The site considered here, on a YCII-related domain-containing protein from an unclassified Novosphingobium, poses a problem of mixed chemistry. Its helices and loops interleave acidic and basic side chains with small nonpolar and aromatic ones, so a binder must cover the nonpolar surface while accommodating charges of both signs. All structures and binding outcomes below are predicted by computation, not measured.

Target sequence: MGKYVMVVQSAAVPGKEAEYRDWYDAVHFHEICAIPGITGGRRLEPTGVAMGGDGPQSLVLYEIEADDPGAVMAEMAARSADGRITRSEFMDRSQSKLWIYADREMEG

Starting antibody Fv: VH: EVQLVESGGGLIQPGGSLRLSCAASGFTFSDHPMSWVRQAPGKGLEWVSVIYLTDTAEYADSVKGRFTISRDNSKNTLYLQMSSLRAEDTAVYYCAREYLRSFDYWGQGTMVTVSS VL: DIQMTQSPFTLSASVGDRVTITCRASQSVKKILNWYQQKPGKAPKLLIYAASILGSGVPSRFSGSESGTDFTLTISSLQPEDFATYYCQQGLEVPYTFGQGTKVEIK

Predicted structure:
């Protein structure tokens, strides 16, 4: 059983930022956290402090404990496709990006 | 205006079959998971089945193997095919739309009575 | 399966009273807990979704809150049209499950 982090960038449809935030906080975040293998997450916002340009409007880090992180991704994709993850009119899907990272063991 | 109108209820003998329909209007039907929820006379609400945007469906244990949920997006219609009906299936059957993980619109219900 | 336990089962109140109904989930449902109102002979109507967000057209005297697996529906000043049965429901995972209901009756 391995530990991973799923990194999700996303943004609201222009003009729907408040609805996007409310929906993400109350519904979407919890739909994702219900996927087997996802143990929790952190919703993050830019502070304005940056080097090289602004970060994404919305960033979420989800903690994963699973034998196969690809299976977690596949389950999320299936739930998105069939509507078990709500299709929101507030999210700009062209801005959505997702990666899964593993811890890098460092020895000093 | 969102509307859901159930039909097809009635009196049926135990072991019989019945098909319920739910006509939907006022929203993009194909964008929403749809559920059947039932209520026995004088009792609380019991979720029966959901169909998602694909052909994936889930059922309460009490009806699994006997009931089949389906949808026809070209007709904006949800169905519940019920077979091997039992007295405990007697209830008002509601069609419910799912949005944001809640049942935000309900039909008025159709009564199914299973009696000898 | 996630069990939803409501209390009280019956509540007598007068117009103008503050009414509180509670619902406990047998395990975490995150914030995906909904409240419905049902009047005799009518379909349920969504009041609150995601524990605390008012449904469309729902009066502001209704509010929802949560602490862990305990959820509360509050009616700040009971109106004549609020005498009804109230149900909580978890929408996190199938089978979706409802509380047993709380009937609010005129005192």
């Amino acid at each position: 059983m391995g530990k991973y982090v799923m990194v999700v960038q996303s943004a609201a449809v222009p003009g729907k930022e408040a609805e996007y935030r409310d929906w993400y906080d109350a519904v979407h975040f919890h739909e994702i956290c219900a996927i087997p293998g996802i143990t929790g997450g952190r919703r993050l916002e830019p502070t304005g402090v940056a080097m090289g340009g602004d970060g994404p409007q919305s960033l979420v880090l989800y903690e994963i404990e699973a034998d196969d992180p690809g299976a977690v991704m596949a389950e999320m994709a299936a739930r998105s496709a069939d509507g078990r993850i709500t299709r929101s009119e507030f999210m700009d899907r062209s801005q959505s990006k997702l990666w899964i990272y593993a811890d890098r063991e460092m020895e000093g | 205006e969102v509307q859901l109108v159930e039909s097809g209820g009635g009196l049926i003998q135990p072991g019989g079959s019945l098909r319920l329909s739910c006509a939907a209007s006022g929203f993009t039907f194909s964008d929403h998971p749809m559920s059947w929820v039932r209520q026995a006379p004088g009792k609380g609400l019991e979720w029966v089945s959901v169909i998602y945007l694909t052909d994936t469906a889930e059922y309460a244990d009490s009806v699994k193997g006997r009931f089949t949920i389906s949808r026809d997006n070209s007709k904006n219609t949800l169905y519940l095919q019920m077979s091997s009906l039992r007295a405990e299936d007697t209830a008002v059957y509601y069609c419910a739309r799912e949005y944001l993980r809640s049942f935000d619109y309900w039909g008025q219900g159709t009564m199914v009575t299973v009696s000898s | 399966d996630i069990q939803m336990t409501q209390s009280p089962f019956t509540l007598s109140a007068s117009v103008g009273d503050r009414v509180t109904i509670t619902c406990r989930a047998s395990q975490s449902v995150k914030k995906i807990l909904n409240w419905y109102q049902q009047k005799p002979g009518k379909a349920p109507k969504l009041l609150i979704y995601a524990a605390s967000i008012l449904g469309s057209g729902v009066p502001s005297r209704f509010s929802g809150s949560e602490s862990g697996t305990d959820f509360t529906l509050t009616i700040s000043s009971l109106q004549p049209e609020d005498f009804a049965t109230y149900y909580c429901q978890q929408g996190l995972e199938v089978p979706y499950t409802f509380g047993q209901g709380t009937k609010v009756e005129i005192k």

Binder residues are labelled HC (heavy chain) or LC (light chain), and unlabelled residues belong to the target. Numbering is sequential along each chain. Each round is compared with the template, the best design up to that point.

Round 1 tests HC Asp31Arg in CDR-H1, where the aspartate only grazes Arg87. Predicted binding is diminished, and the mutant has no reliable pose. The new positive charge is probably repelled by Arg87, and the template stands.

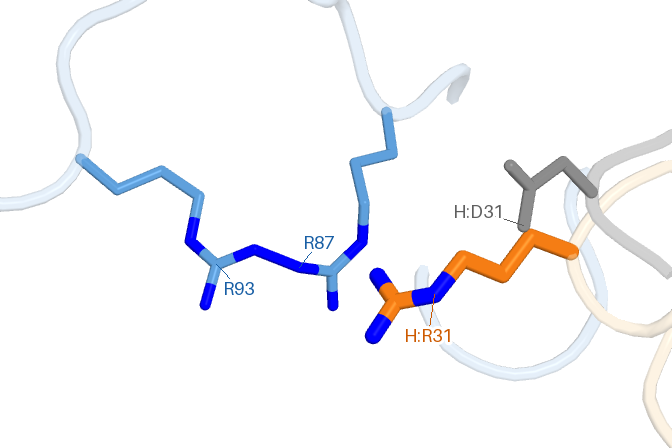
HC Asp31Arg near Arg87 and Arg93, with the old side chain in gray, the new one in orange and target residues in blue. In every panel, a dashed line is a polar contact in that particular model; a bond that most other predictions lack is treated as absent in the text.

Round 2 combines HC Tyr52Asp, HC Thr54Met and LC Lys30Leu. In CDR-H2, the tyrosine rests on Asp82 and Arg84 and the threonine on Asp82, while the CDR-L1 lysine touches His30. The set appears to impair predicted binding and is dropped. No dependable pose emerges; a carboxylate beside Asp82 is a plausible liability, but the mutations cannot be separated.

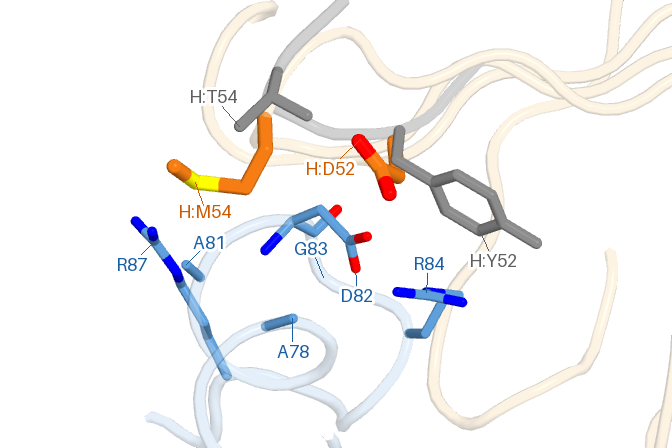
HC Tyr52Asp and HC Thr54Met near Asp82 and Arg84, with the variant overlaid on the template pose.

Round 3 makes HC Arg101Phe in CDR-H3. The arginine lies against Val27 and Glu31, forms a salt bridge with Glu31 and hydrogen-bonds to the Arg84 backbone. The phenylalanine form is predicted to grip the target less tightly, and its placement is uncertain. A phenyl ring offers neither charge nor hydrogen-bond donors, which likely explains the loss. The arginine stays.

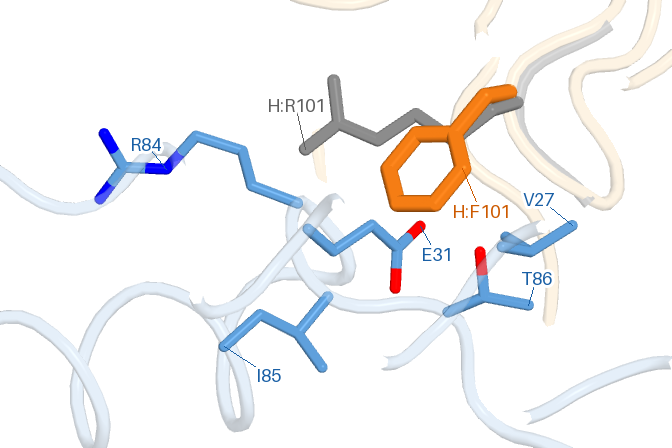
HC Arg101Phe near Val27, Glu31 and Arg84, with the variant overlaid on the template pose.

Round 4 introduces LC Ile53Arg in CDR-L2, where the isoleucine barely reaches Ala26. This variant outperforms the template in predicted binding and replaces it. The arginine packs against Ala26 and forms a salt bridge with Asp22, as suits a long side chain with a cationic tip. That gain apparently outweighs the contacts lost between HC Leu100 and Trp23 and between HC Arg101 and Val27.

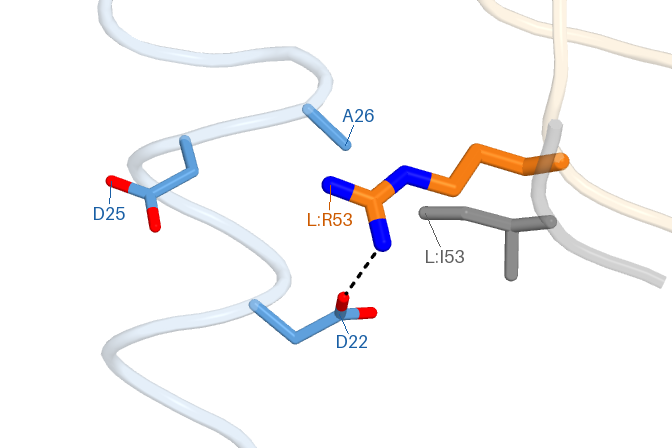
LC Ile53Arg beside Asp22, Asp25 and Ala26.

Round 5 joins HC Pro33Val, HC Leu53Phe and HC Thr54Tyr. The proline sits on Gly83 and the threonine on Asp82; the leucine contacts Asp82, Gly83 and Arg87 and shares a backbone hydrogen bond with Asp82. In brief, the prediction is much worse. The variant, which is discarded, finds no convincing pose. The added bulk may crowd this closely fitted patch, though no single mutation can be blamed.

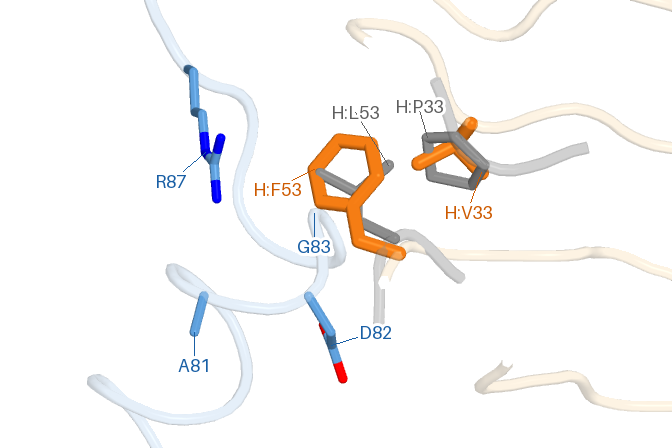
HC Leu53Phe and HC Pro33Val near Ala81, Asp82, Gly83 and Arg87.

Round 6 applies HC Thr54His, HC Leu100Met and LC Lys31Leu. The original residues contact Asp82, Val27 with Thr86, and His30, respectively. The predicted result: essentially no change in binding. The histidine grazes Ala81, the methionine lies on Trp23 and Val27, and the leucine brushes Ala26 and His30. HC Thr56 picks up Asp82, while HC Pro33 leaves Gly83 and HC Tyr99 leaves Thr86. Gains and losses may cancel, and the template is retained.

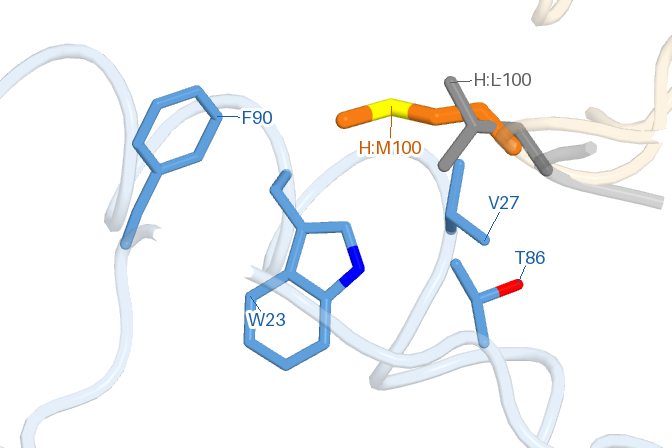
HC Leu100Met among Trp23, Val27, Thr86 and Phe90.

Round 7 examines HC Tyr52Val, replacing the ring that spans Asp82 and Arg84. Modelled binding is diminished, so the tyrosine is kept. Valine still touches Asp82 but no longer Arg84, and a new contact between LC Lys30 and Ala34 does not compensate. Reaching the arginine probably requires a larger side chain.

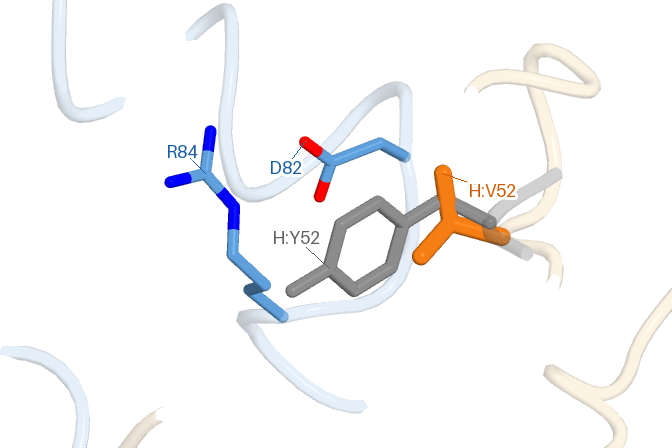
HC Tyr52Val beside Asp82 and Arg84.

Round 8 makes LC Ile32Phe in CDR-L1, where the isoleucine contacts only His30. The mutation appears to improve predicted binding and enters the template. The phenylalanine lies across Val27, His30 and Glu31, suggesting that a broad ring covers this helix face more fully. Elsewhere, HC Asp31 gains a salt bridge with Arg87 and LC Lys30 reaches Ala34, which may also contribute.

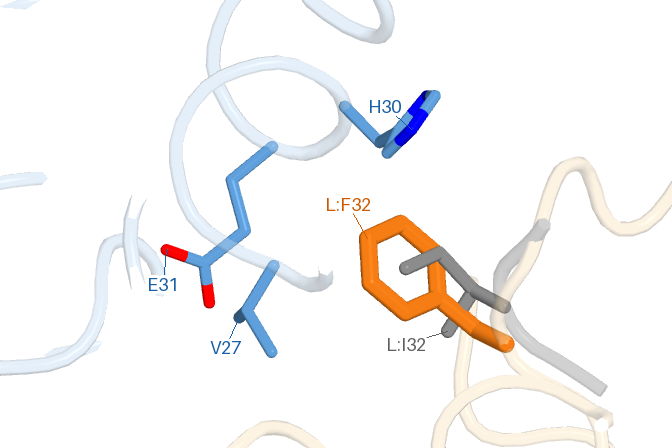
LC Ile32Phe beside Val27, His30 and Glu31.

Round 9 tests HC Tyr52Glu, again at the residue resting on Asp82 and Arg84. The glutamate form is expected to grip the target far less tightly and is set aside. It yields no trustworthy pose. Although glutamate could in principle pair with Arg84, loss of the ring and repulsion from Asp82 likely dominate.

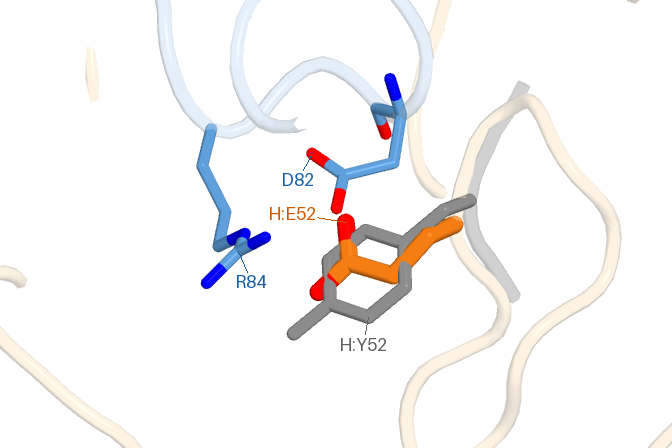
HC Tyr52Glu near Asp82 and Arg84.

Round 10 introduces LC Ala51Val at a CDR-L2 position with no persistent target contact. The variant roughly matches the template in predicted binding. Valine also stays clear of the target, which presumably accounts for its neutrality, and it is not adopted.

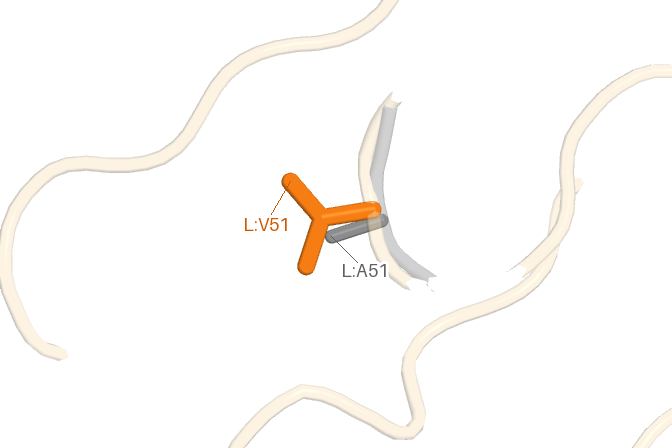
LC Ala51Val, with no target residue close enough to be drawn.

Round 11 takes HC Leu53Phe alone. The leucine packs against Asp82, Gly83 and Arg87 and makes the backbone hydrogen bond to Asp82. In a word, the prediction is worse. Phenylalanine preserves these contacts and adds Ala81, while HC Asp31 packs against Arg87 and HC Tyr99 hydrogen-bonds to Glu89. However, HC Pro33 loses Gly83, and HC Thr54 loses Ala81 and Asp82. The ring seems to displace its neighbours, and leucine is retained.

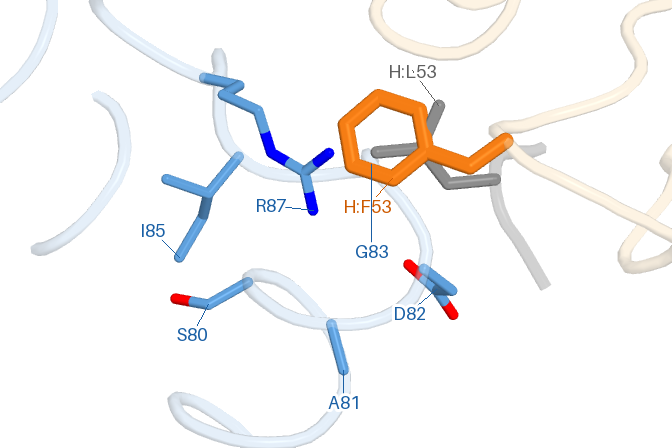
HC Leu53Phe beside Ala81, Asp82, Gly83 and Arg87.

Round 12 makes LC Arg53Thr, exchanging the residue that pairs with Asp22 and rests on Ala26. The computed result: a weaker binder. Threonine only skims Ala26 and forms no salt bridge, consistent with a need for length and charge here. The template is unchanged.

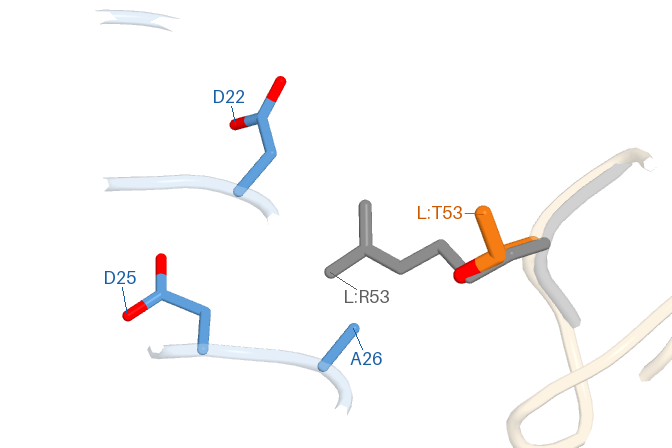
LC Arg53Thr near Asp22, Asp25 and Ala26.

Round 13 tests LC Ala50Val in CDR-L2, where the alanine sits against Ala26. Predicted binding is sharply diminished, and the alanine stays. Valine still touches Ala26, but across the interface HC Asp31 loses its salt bridge with Arg87 and HC Leu53 loses contact with the same residue. The branched side chain may act as a wedge that tilts the Fv.

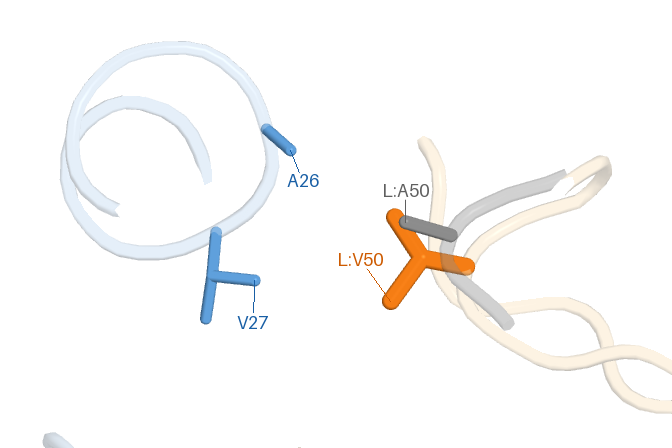
LC Ala50Val beside Ala26 and Val27.

Round 14 substitutes LC Arg53Asn, again at the partner of Asp22 and Ala26. This appears to impair modelled binding and is not carried forward. Asparagine makes only glancing contact with Ala26, although LC Tyr49 gains Val27. As with threonine, polarity alone seems unable to replace the salt bridge.

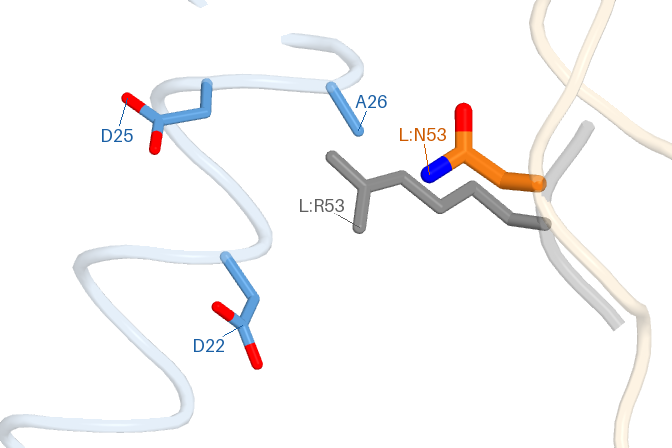
LC Arg53Asn near Asp22, Asp25 and Ala26.

Round 15 combines HC Asp55Leu, HC Glu98Ile and LC Gly91Gln, in CDR-H2, CDR-H3 and CDR-L3. None of the original residues steadily touches the target. This form is predicted to grip the target more tightly and becomes the template. The new residues make no steady contact either, and the only addition is framework LC Tyr49 against Val27. Contacts do little to explain the gain. Removing negative charge near an acid-rich site or stiffening the loops might help, but credit belongs to the set.

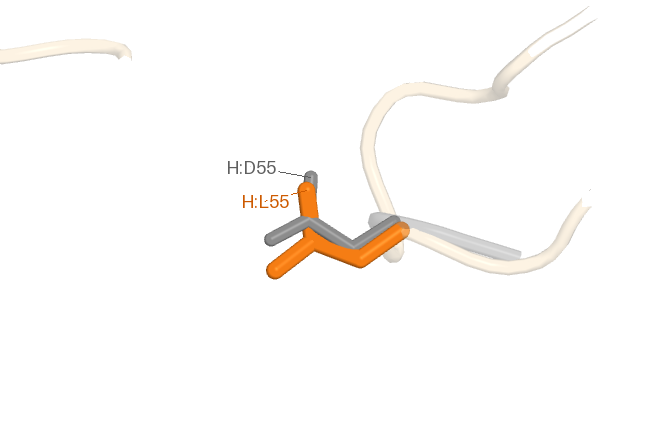
HC Asp55Leu, with no target residue close enough to be drawn.

Round 16 applies HC Asp31Gln, HC Leu100Phe and HC Arg101Pro. The aspartate pairs with Arg87, and the leucine lies on Val27 and Thr86. The arginine engages Glu31 and the Arg84 backbone, though it sits near the like charge of Arg79. The variant greatly underperforms the template in predicted binding and is dropped. The pose shifts: glutamine and proline make no steady contact, and the phenylalanine lies on Glu31 and Ala34. HC Tyr99 gains Val27 and LC Lys30 hydrogen-bonds to the Cys33 and Ile38 backbones, but HC Leu53 loses Arg87, LC Lys31 loses His30 and LC Phe32 loses Glu31. Forfeiting the salt bridges is a likely cause, though the individual effects are unresolved.

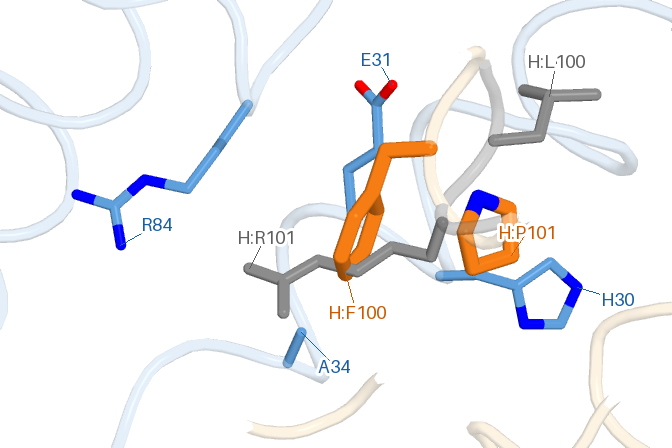
HC Leu100Phe and HC Arg101Pro near His30, Glu31, Ala34 and Arg84, with the template overlaid on the variant pose.

Round 17 makes HC Tyr52Pro, once more at the ring covering Asp82 and Arg84. Put briefly, the prediction is much worse, and tyrosine remains. Like valine, proline keeps Asp82 and loses Arg84. Its constrained backbone may also distort CDR-H2, which could account for the larger penalty.

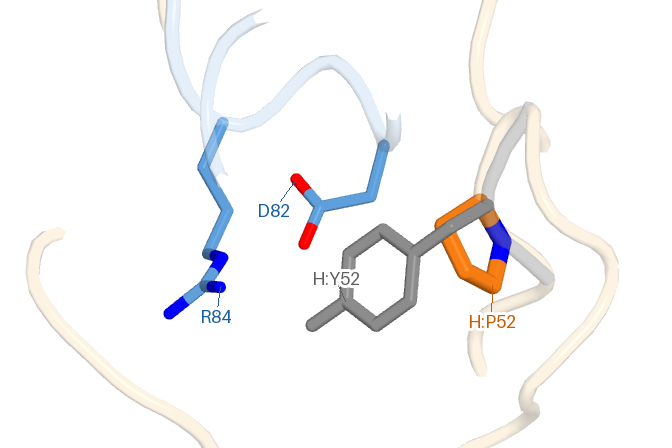
HC Tyr52Pro beside Asp82 and Arg84.

Round 18 tests LC Ser52Asn, at a CDR-L2 residue without steady target contact. The predicted result: no appreciable change in binding. Asparagine likewise does not engage the target, although LC Ala50 regains contact with Ala26. The position seems peripheral, and the template stands.

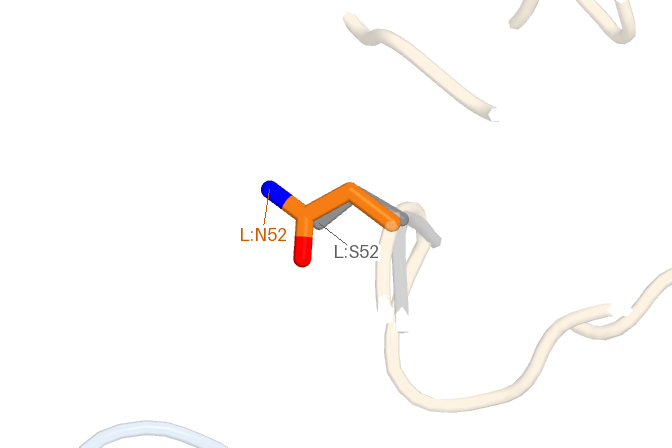
LC Ser52Asn, with no target residue close enough to be drawn.

The best design overall is that of round 15, carrying HC Asp55Leu, HC Glu98Ile, LC Ile32Phe, LC Ile53Arg and LC Gly91Gln. It is predicted to bind far better than the starting Fv, and its interface is modelled with confidence.

Final sequence: VH: EVQLVESGGGLIQPGGSLRLSCAASGFTFSDHPMSWVRQAPGKGLEWVSVIYLTLTAEYADSVKGRFTISRDNSKNTLYLQMSSLRAEDTAVYYCARIYLRSFDYWGQGTMVTVSS VL: DIQMTQSPFTLSASVGDRVTITCRASQSVKKFLNWYQQKPGKAPKLLIYAASRLGSGVPSRFSGSESGTDFTLTISSLQPEDFATYYCQQQLEVPYTFGQGTKVEIK

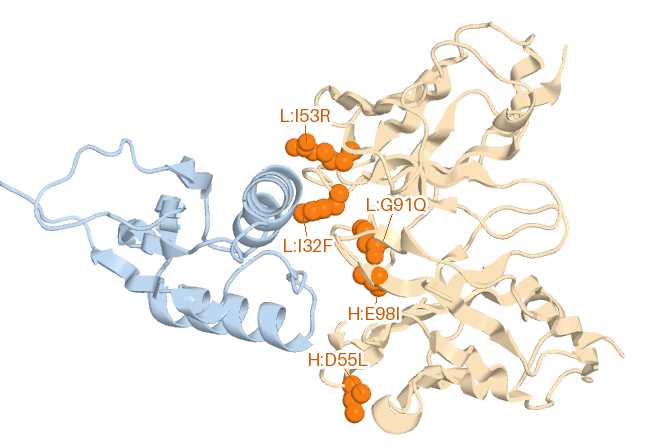
The final complex, with the target in pale blue, the binder in pale orange and side chains that differ from the start as orange spheres.

For this target, the predictions favor complementary charges arranged around closely fitted packing. Arginine suits LC 53, opposite Asp22, and HC 101, opposite Glu31 and the Arg84 backbone, while aspartate suits HC 31, opposite Arg87. Aromatic rings are favored at LC 32, against His30 and Glu31, and at HC 52, where tyrosine spans Asp82 and Arg84. HC 53 prefers leucine to phenylalanine, with HC Pro33 and HC Thr54 seated alongside, and LC 50 favors a side chain as small as alanine. The round 15 mutations are best kept together, whereas the modest changes tried at LC 51 and LC 52 matter little. The predictions argue against removing or reversing the paired charges, placing an acid, valine or proline at HC 52, and adding bulk at LC 50 or HC 53.